# Side-chain swaps in a minibinder for a DUF2695 protein

The target is a DUF2695 domain-containing protein from Acidobacteriaceae.

Target sequence: MAKDFDFDQFVEDIAPDVMAVLERQNFFSQLETEIYPTGKMEESRCIHDFSVSLRLLTNLGHDKDAQEDVLSVLRSKGGFCDCEAVLNAAPESEVRKAYWMAEHAKLQIKSS

Starting binder sequence: KKKKKFFYNLGFFSYLALARKMIAYLLYSENGEEYVRRYYEELKDEGYSPSFLKYFRKYFLPQ

Predicted structure:
Amino acid sequence: MAKDFDFDQFVEDIAPDVMAVLERQNFFSQLETEIYPTGKMEESRCIHDFSVSLRLLTNLGHDKDAQEDVLSVLRSKGGFCDCEAVLNAAPESEVRKAYWMAEHAKLQIKSS
Amino acid sequence: KKKKKFFYNLGFFSYLALARKMIAYLLYSENGEEYVRRYYEELKDEGYSPSFLKYFRKYFLPQ
């Protein structure tokens, strides 16, 4: 019974609930503002951990157990640090959108 | 009171901590399966979300 427990699948199953809370609290928007204050992907303030995420979660009222749920969900979406949480785990990100718009503009060849 | 239980749905649950607790009962407690089943009934009576109760049944109770 218990030895068949699939932690990865459990995290995927609870992820929609966790993400809905984070979206309602504007967690990703706040994180993006702190990690990318200039709005440019190359000017990240991330120190390759979750230090900003955890501070924000604490300020939003999440205890240590809730924070573990959040970090596990972020990791399941490819977010292993604050910047990856913004770029890979957030449903939307202004810095990610701006980066891809700029890349598309560079790749266009204006022949007209 | 019912709004309090829906509030638990809306963002302050500790899903992994609860899962670890249930697993510990199932692996290490005499009568752990009976305890987990009774715990599930208490969660139902307290109005935990349908989605969480679905996951609890999926992972910790035989169907």

All structures and binding outcomes here are computed predictions, not measurements.

## F12Y and I23A

The starting binder is the first baseline. Its loop residue Phe12 rests against target Gly61, and Ile23, in helix 1, against target Phe5. With F12Y and I23A, predicted association is strongly disfavored. No reliable pose emerges. Shortening Ile23 may uncover Phe5, but the added hydroxyl could also matter.

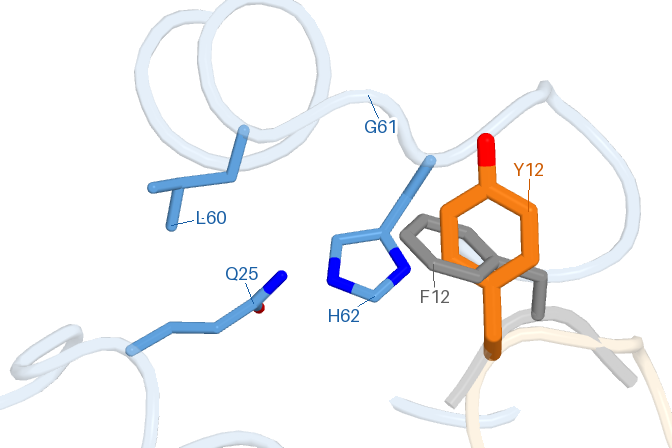
F12Y near target Leu60, Gly61 and His62, with the old side chain gray, the new one orange and target residues blue. Throughout, dashed lines are the polar contacts of just the one model drawn; the text goes by what most predictions agree on, which may be fewer bonds.

## G11V and Y59R

Binder Gly11 grazes target Val21, Arg24 and His62. Tyr59, in helix 3, packs against target Phe5, Gln9 and Phe10, and hydrogen-bonds to Asp13 and the backbone of Gln9 and Phe10. With G11V and Y59R, affinity is expected to fall sharply. The placement is uncertain; arginine may poorly replace the ring, or valine may strain the loop.

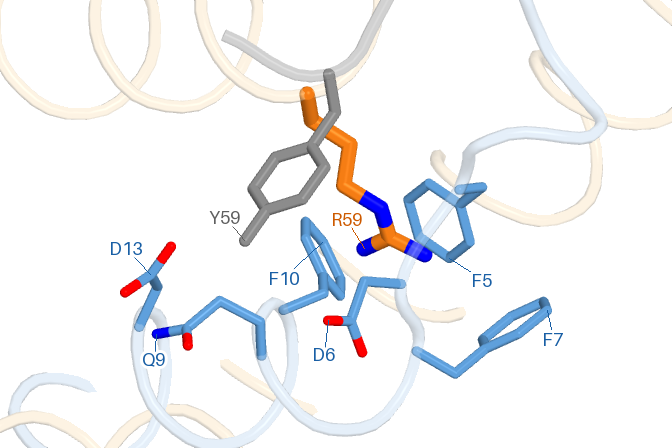
Y59R, overlaid on the baseline pose, near target Phe5, Gln9, Phe10 and Asp13.

## L16F and P62V

Binder Leu16, in helix 1, touches target Phe7, Phe10, Glu68 and Asp69, while Pro62 meets target Met1. The model estimates that L16F with P62V greatly diminishes binding. It finds no dependable arrangement. Phenylalanine may be too bulky here, though its effect is not isolated.

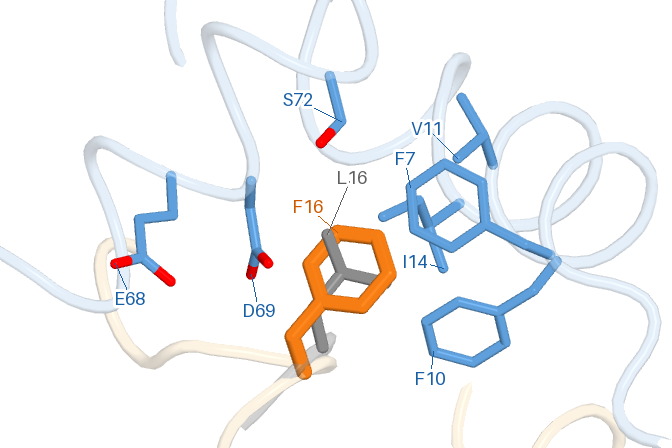
L16F near target Phe7, Phe10, Glu68 and Asp69.

## F60K

Binder Phe60, in helix 3, lies against target Phe5. In simulations, the F60K variant is predicted to bind far less favorably than the baseline. This swap alone leaves no credible pose, suggesting that Phe5 needs a nonpolar partner rather than a charged one.

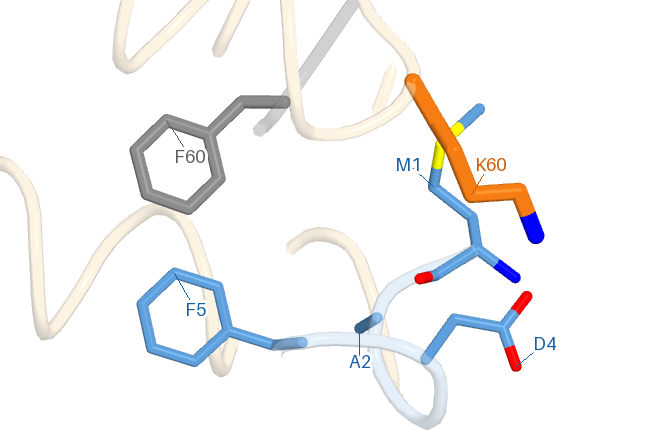
F60K, overlaid on the baseline pose, near target Asp4 and Phe5.

## S14G

Binder Ser14, just before helix 1, touches target Asp65. The S14G variant is predicted to bind better, and becomes the baseline. Gly14 trades that contact for a backbone hydrogen bond to target Asp69. A small loop adjustment may explain the gain, although such a bond need not require glycine.

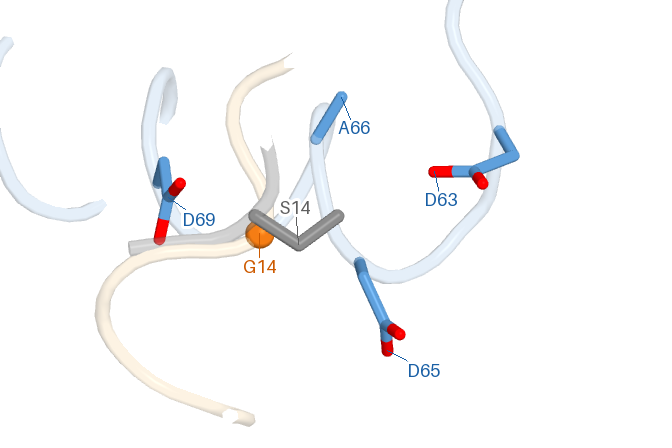
S14G near target Asp65 and Asp69.

## F13W, R20Q and Y59F

Binder Phe13 nestles among target Val18, Val21, His62, Ala66, Asp69 and Val70. Arg20 forms a salt bridge with target Glu68, and Tyr59 hydrogen-bonds around target Asp13. For the binder carrying F13W, R20Q and Y59F, modelled association is much less favorable. Its position cannot be trusted. A larger ring, a lost charge and a missing hydroxyl are all plausible causes.

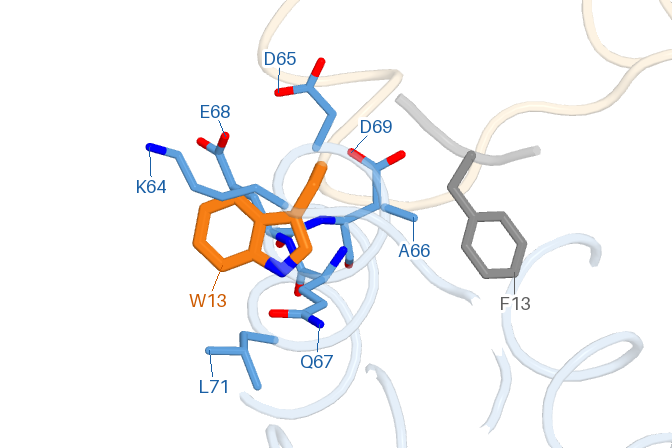
F13W, overlaid on the baseline pose, near target Asp65, Ala66 and Asp69.

## L16T, S29D and Y55I

Binder Leu16 packs against target Phe7, Phe10 and Glu68, and its backbone bonds to Asp69. Ser29 has no stable contact, and Tyr55, in helix 3, leans on target Asp13. With L16T, S29D and Y55I, affinity is expected to increase, so all three enter the baseline.

Thr16 loses Glu68 but adds a hydrogen bond to Asp69. Ile55 reaches target Phe10 and Ile14 as well as Asp13, while Asp29 stays uninvolved. Either the new bond or the nonpolar packing could account for the gain.

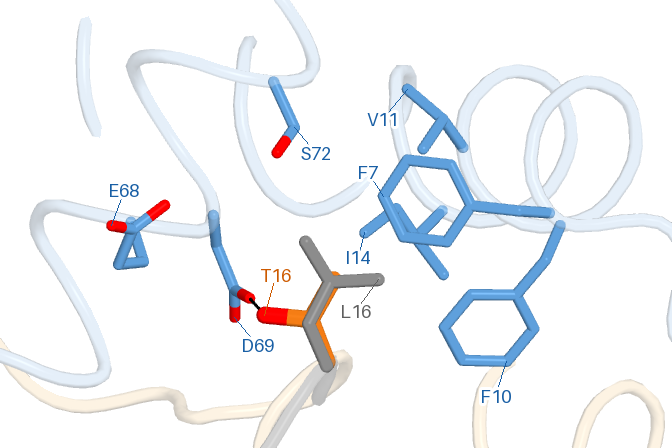
L16T near target Phe7, Phe10 and Asp69.

## K58P and F60E

Binder Lys58 pairs with the charge of target Asp13, and Phe60 touches target Phe5 and Phe10. The model estimates that K58P with F60E weakens binding severely. No convincing complex forms. Proline removes the salt bridge and may distort helix 3, while glutamate, like lysine earlier, puts charge beside aromatic rings.

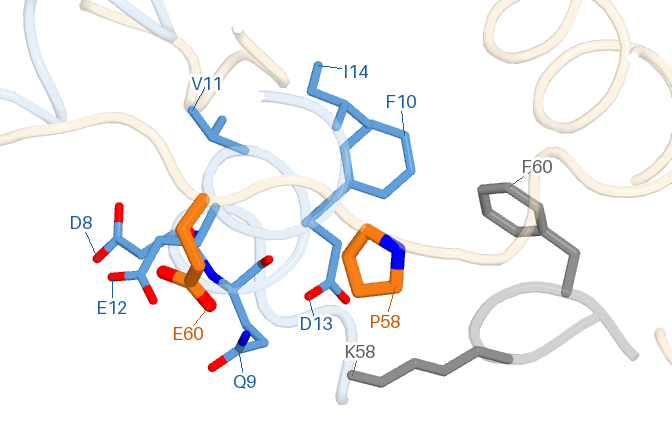
K58P and F60E, overlaid on the baseline pose, with target Gln9, Phe10 and Asp13.

## A19G and F52I

Binder Ala19, in helix 1, sits against target Phe5 and Phe10, and Phe52 brushes target Asp17. In simulations, the variant with A19G and F52I is predicted to bind less favorably. Gly19 loses both contacts, whereas Ile52 still brushes Asp17. The missing methyl group is a plausible cause, though Phe52 might also support the fold.

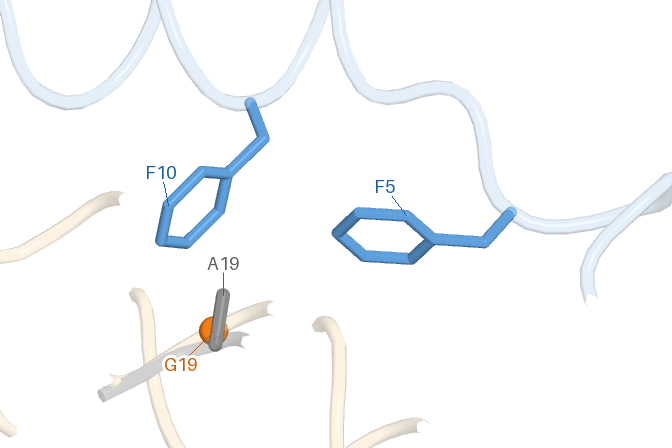
A19G beside target Phe5 and Phe10.

## Y8F and L10N

Binder loop residues Tyr8 and Leu10 have no lasting target contact in the baseline. Computed binding with Y8F and L10N is better, and both swaps are kept. Neither new residue engages the target, and binder Tyr15 loses its contact with target Val18, so the contacts do not explain the improvement.

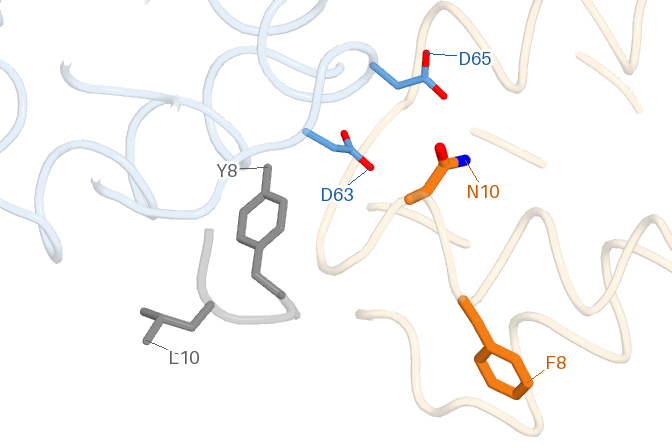
L10N and Y8F, with the earlier binder overlaid on the new pose, and target Asp63 and Asp65.

## F12P and K44V

Binder Phe12 now touches target Val21 and His62, while Lys44, in helix 2, has no steady partner on the target. With F12P and K44V, predicted association is on par with the baseline, which stays unchanged. Pro12 retains only His62, and Val44 makes no stable contact. The ring at position 12 appears dispensable.

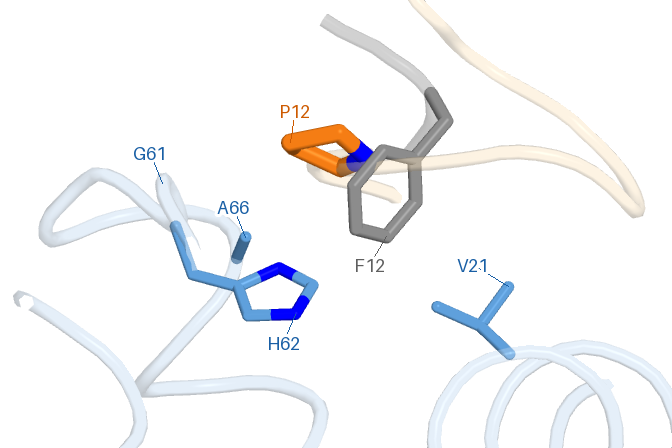
F12P near target Val21 and His62.

## G14S and T16I

The backbones of binder Gly14 and Thr16 both bond to target Asp69. Thr16 adds another hydrogen bond there and touches target Phe7 and Phe10. With G14S and T16I, affinity is expected to rise, and the pair joins the baseline.

Both backbone bonds survive, so glycine is not required. Ile16 gives up the extra bond and Phe10, but packs against Phe7, Glu68 and Asp69. Fuller packing may outweigh the lost hydroxyl, though the restored serine could contribute.

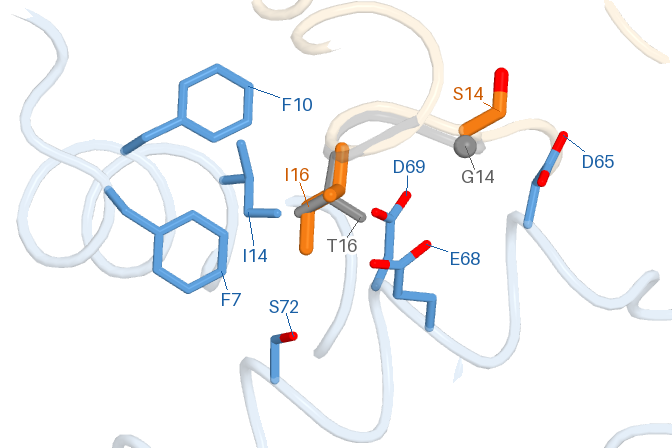
T16I and G14S near target Phe7, Glu68 and Asp69.

## Y15F and I16A

Binder Tyr15 lies against target Phe10, Ile14 and Asp17, hydrogen-bonding to Asp17 and, through its backbone, to Asp69. Ile16 covers target Phe7, Glu68 and Asp69. The model estimates that Y15F with I16A greatly reduces binding. The pose is unreliable, perhaps because neighboring anchors lose a hydroxyl and nonpolar bulk together.

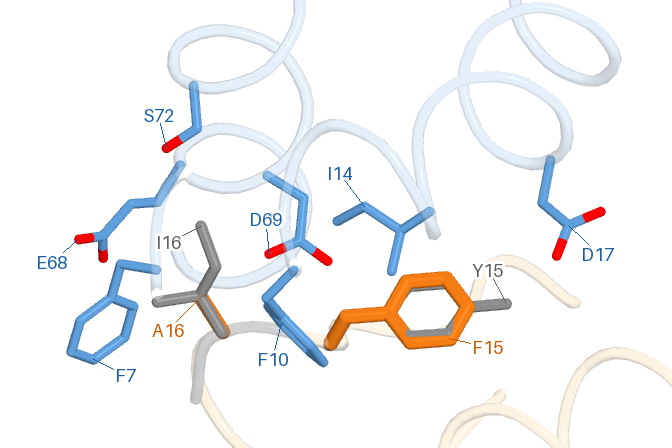
Y15F and I16A near target Phe7, Phe10, Asp17 and Asp69.

## F13L and Y15R

Binder Phe13 covers target Val18 and Val21, and Tyr15 spans target Phe10, Ile14 and Asp17. In simulations, the variant with F13L and Y15R is predicted to bind much less favorably. No pose is well supported. Arginine could pair with Asp17, but losing two rings probably costs too much packing.

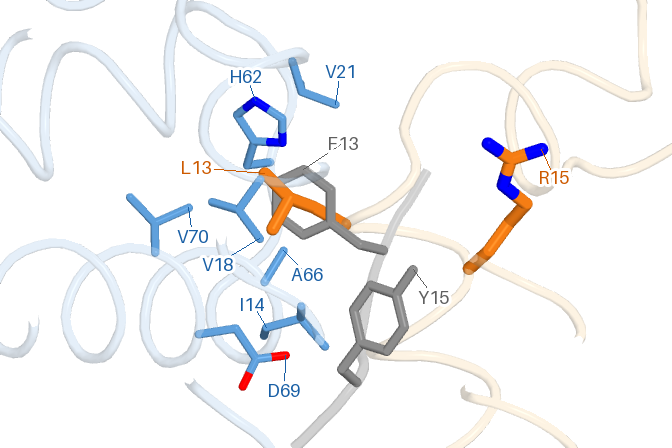
F13L and Y15R near target Ile14, Val18 and Val21.

## I23P and L27A

In helix 1, binder Ile23 touches target Phe5, and Leu27 grazes target Ala2. Computed binding with I23P and L27A is far worse. Pro23 and Arg20 meet target Met1, Ala27 has no steady contact, and both position 23 and binder Phe60 lose Phe5. Proline may bend the helix and disturb the cluster around that ring.

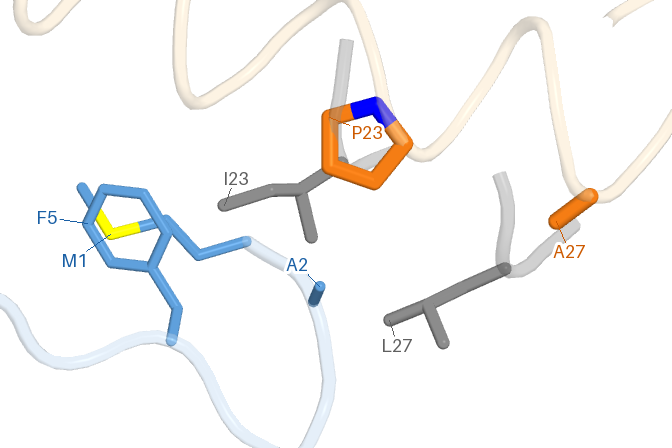
I23P and L27A near target Met1, Ala2 and Phe5.

## N10Q, A19G and L27Q

Binder Asn10 lightly touches target Val21, Ala19 meets target Phe5 and Phe10, and Leu27 skims target Ala2. With N10Q, A19G and L27Q, predicted association is disfavored. Gln10 grazes target Gln25 and Leu60, and binder Tyr59 gains target Gln9, but Gly19 and Gln27 lack stable contacts. This second setback with A19G suggests that the methyl matters, without isolating it.

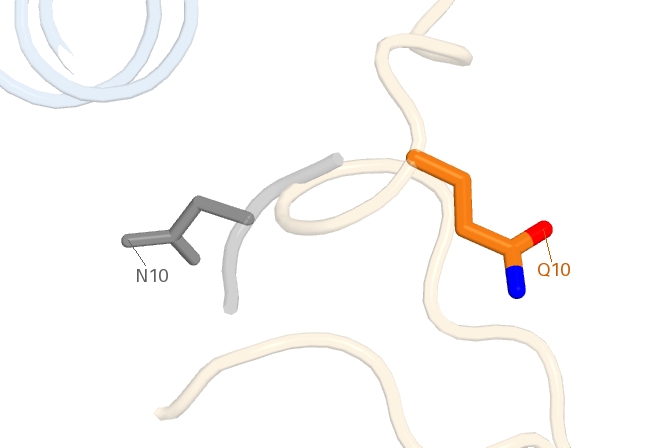
N10Q, with the earlier binder overlaid on the new pose and no target residue near enough to draw.

## F13Y and Y15L

Binder Phe13 rests on target Val18 and Val21, and Tyr15 links target Phe10, Ile14 and Asp17. With F13Y and Y15L, affinity is expected to drop steeply. Tyr13 leaves the valines and only brushes target Ala66 and Asp69. Leu15 touches Ile14 and Asp69 and keeps its backbone bond, but loses Phe10 and Asp17. That bond apparently cannot compensate for the lost side-chain contacts.

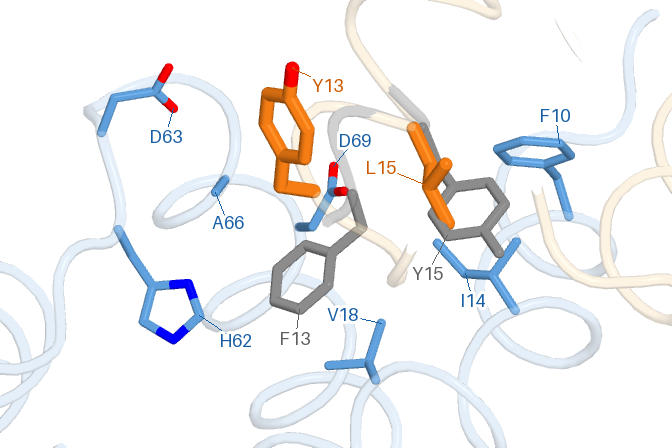
Y15L and F13Y near target Phe10, Ile14, Val18 and Asp69.

## What the target wants from a binder

The best design comes from the G14S and T16I variant. It differs from the start by Y8F, L10N, L16I, S29D and Y55I, and is predicted to bind far better, in a confidently modelled pose.

Final binder sequence: KKKKKFFFNNGFFSYIALARKMIAYLLYDENGEEYVRRYYEELKDEGYSPSFLKIFRKYFLPQ

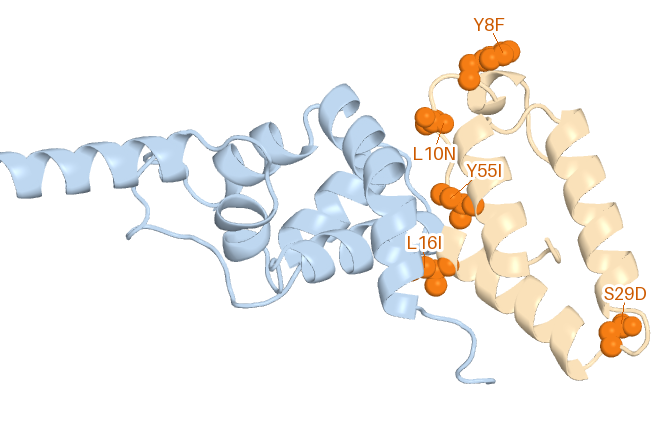
The final complex, with the target pale blue, the binder pale orange and side chains that differ from the start as orange spheres.

The predictions favor nonpolar cover for the target's hydrophobic surface. Binder Phe13 covers target Val18 and Val21, Ile16 meets Phe7, and Ile55 meets Phe10 and Ile14. Binder Ala19, Ile23 and Phe60 gather around target Phe5.

They also favor polar partners for the surrounding acids. Binder Tyr15 and Tyr59 combine ring packing with hydrogen bonds to target Asp17 and Asp13, respectively. Binder Ser51 also bonds to Asp17, Arg20 pairs with Glu68, Lys58 pairs with Asp13, and the backbone of positions 14 to 16 holds Asp69.

The clearest thing to avoid is charge at binder position 60. On the evidence of combined swaps, the predictions also discourage replacing Phe13, Tyr15 or Tyr59, putting alanine or phenylalanine at position 16, trimming Ala19 or Ile23, and placing proline within the contacting helices.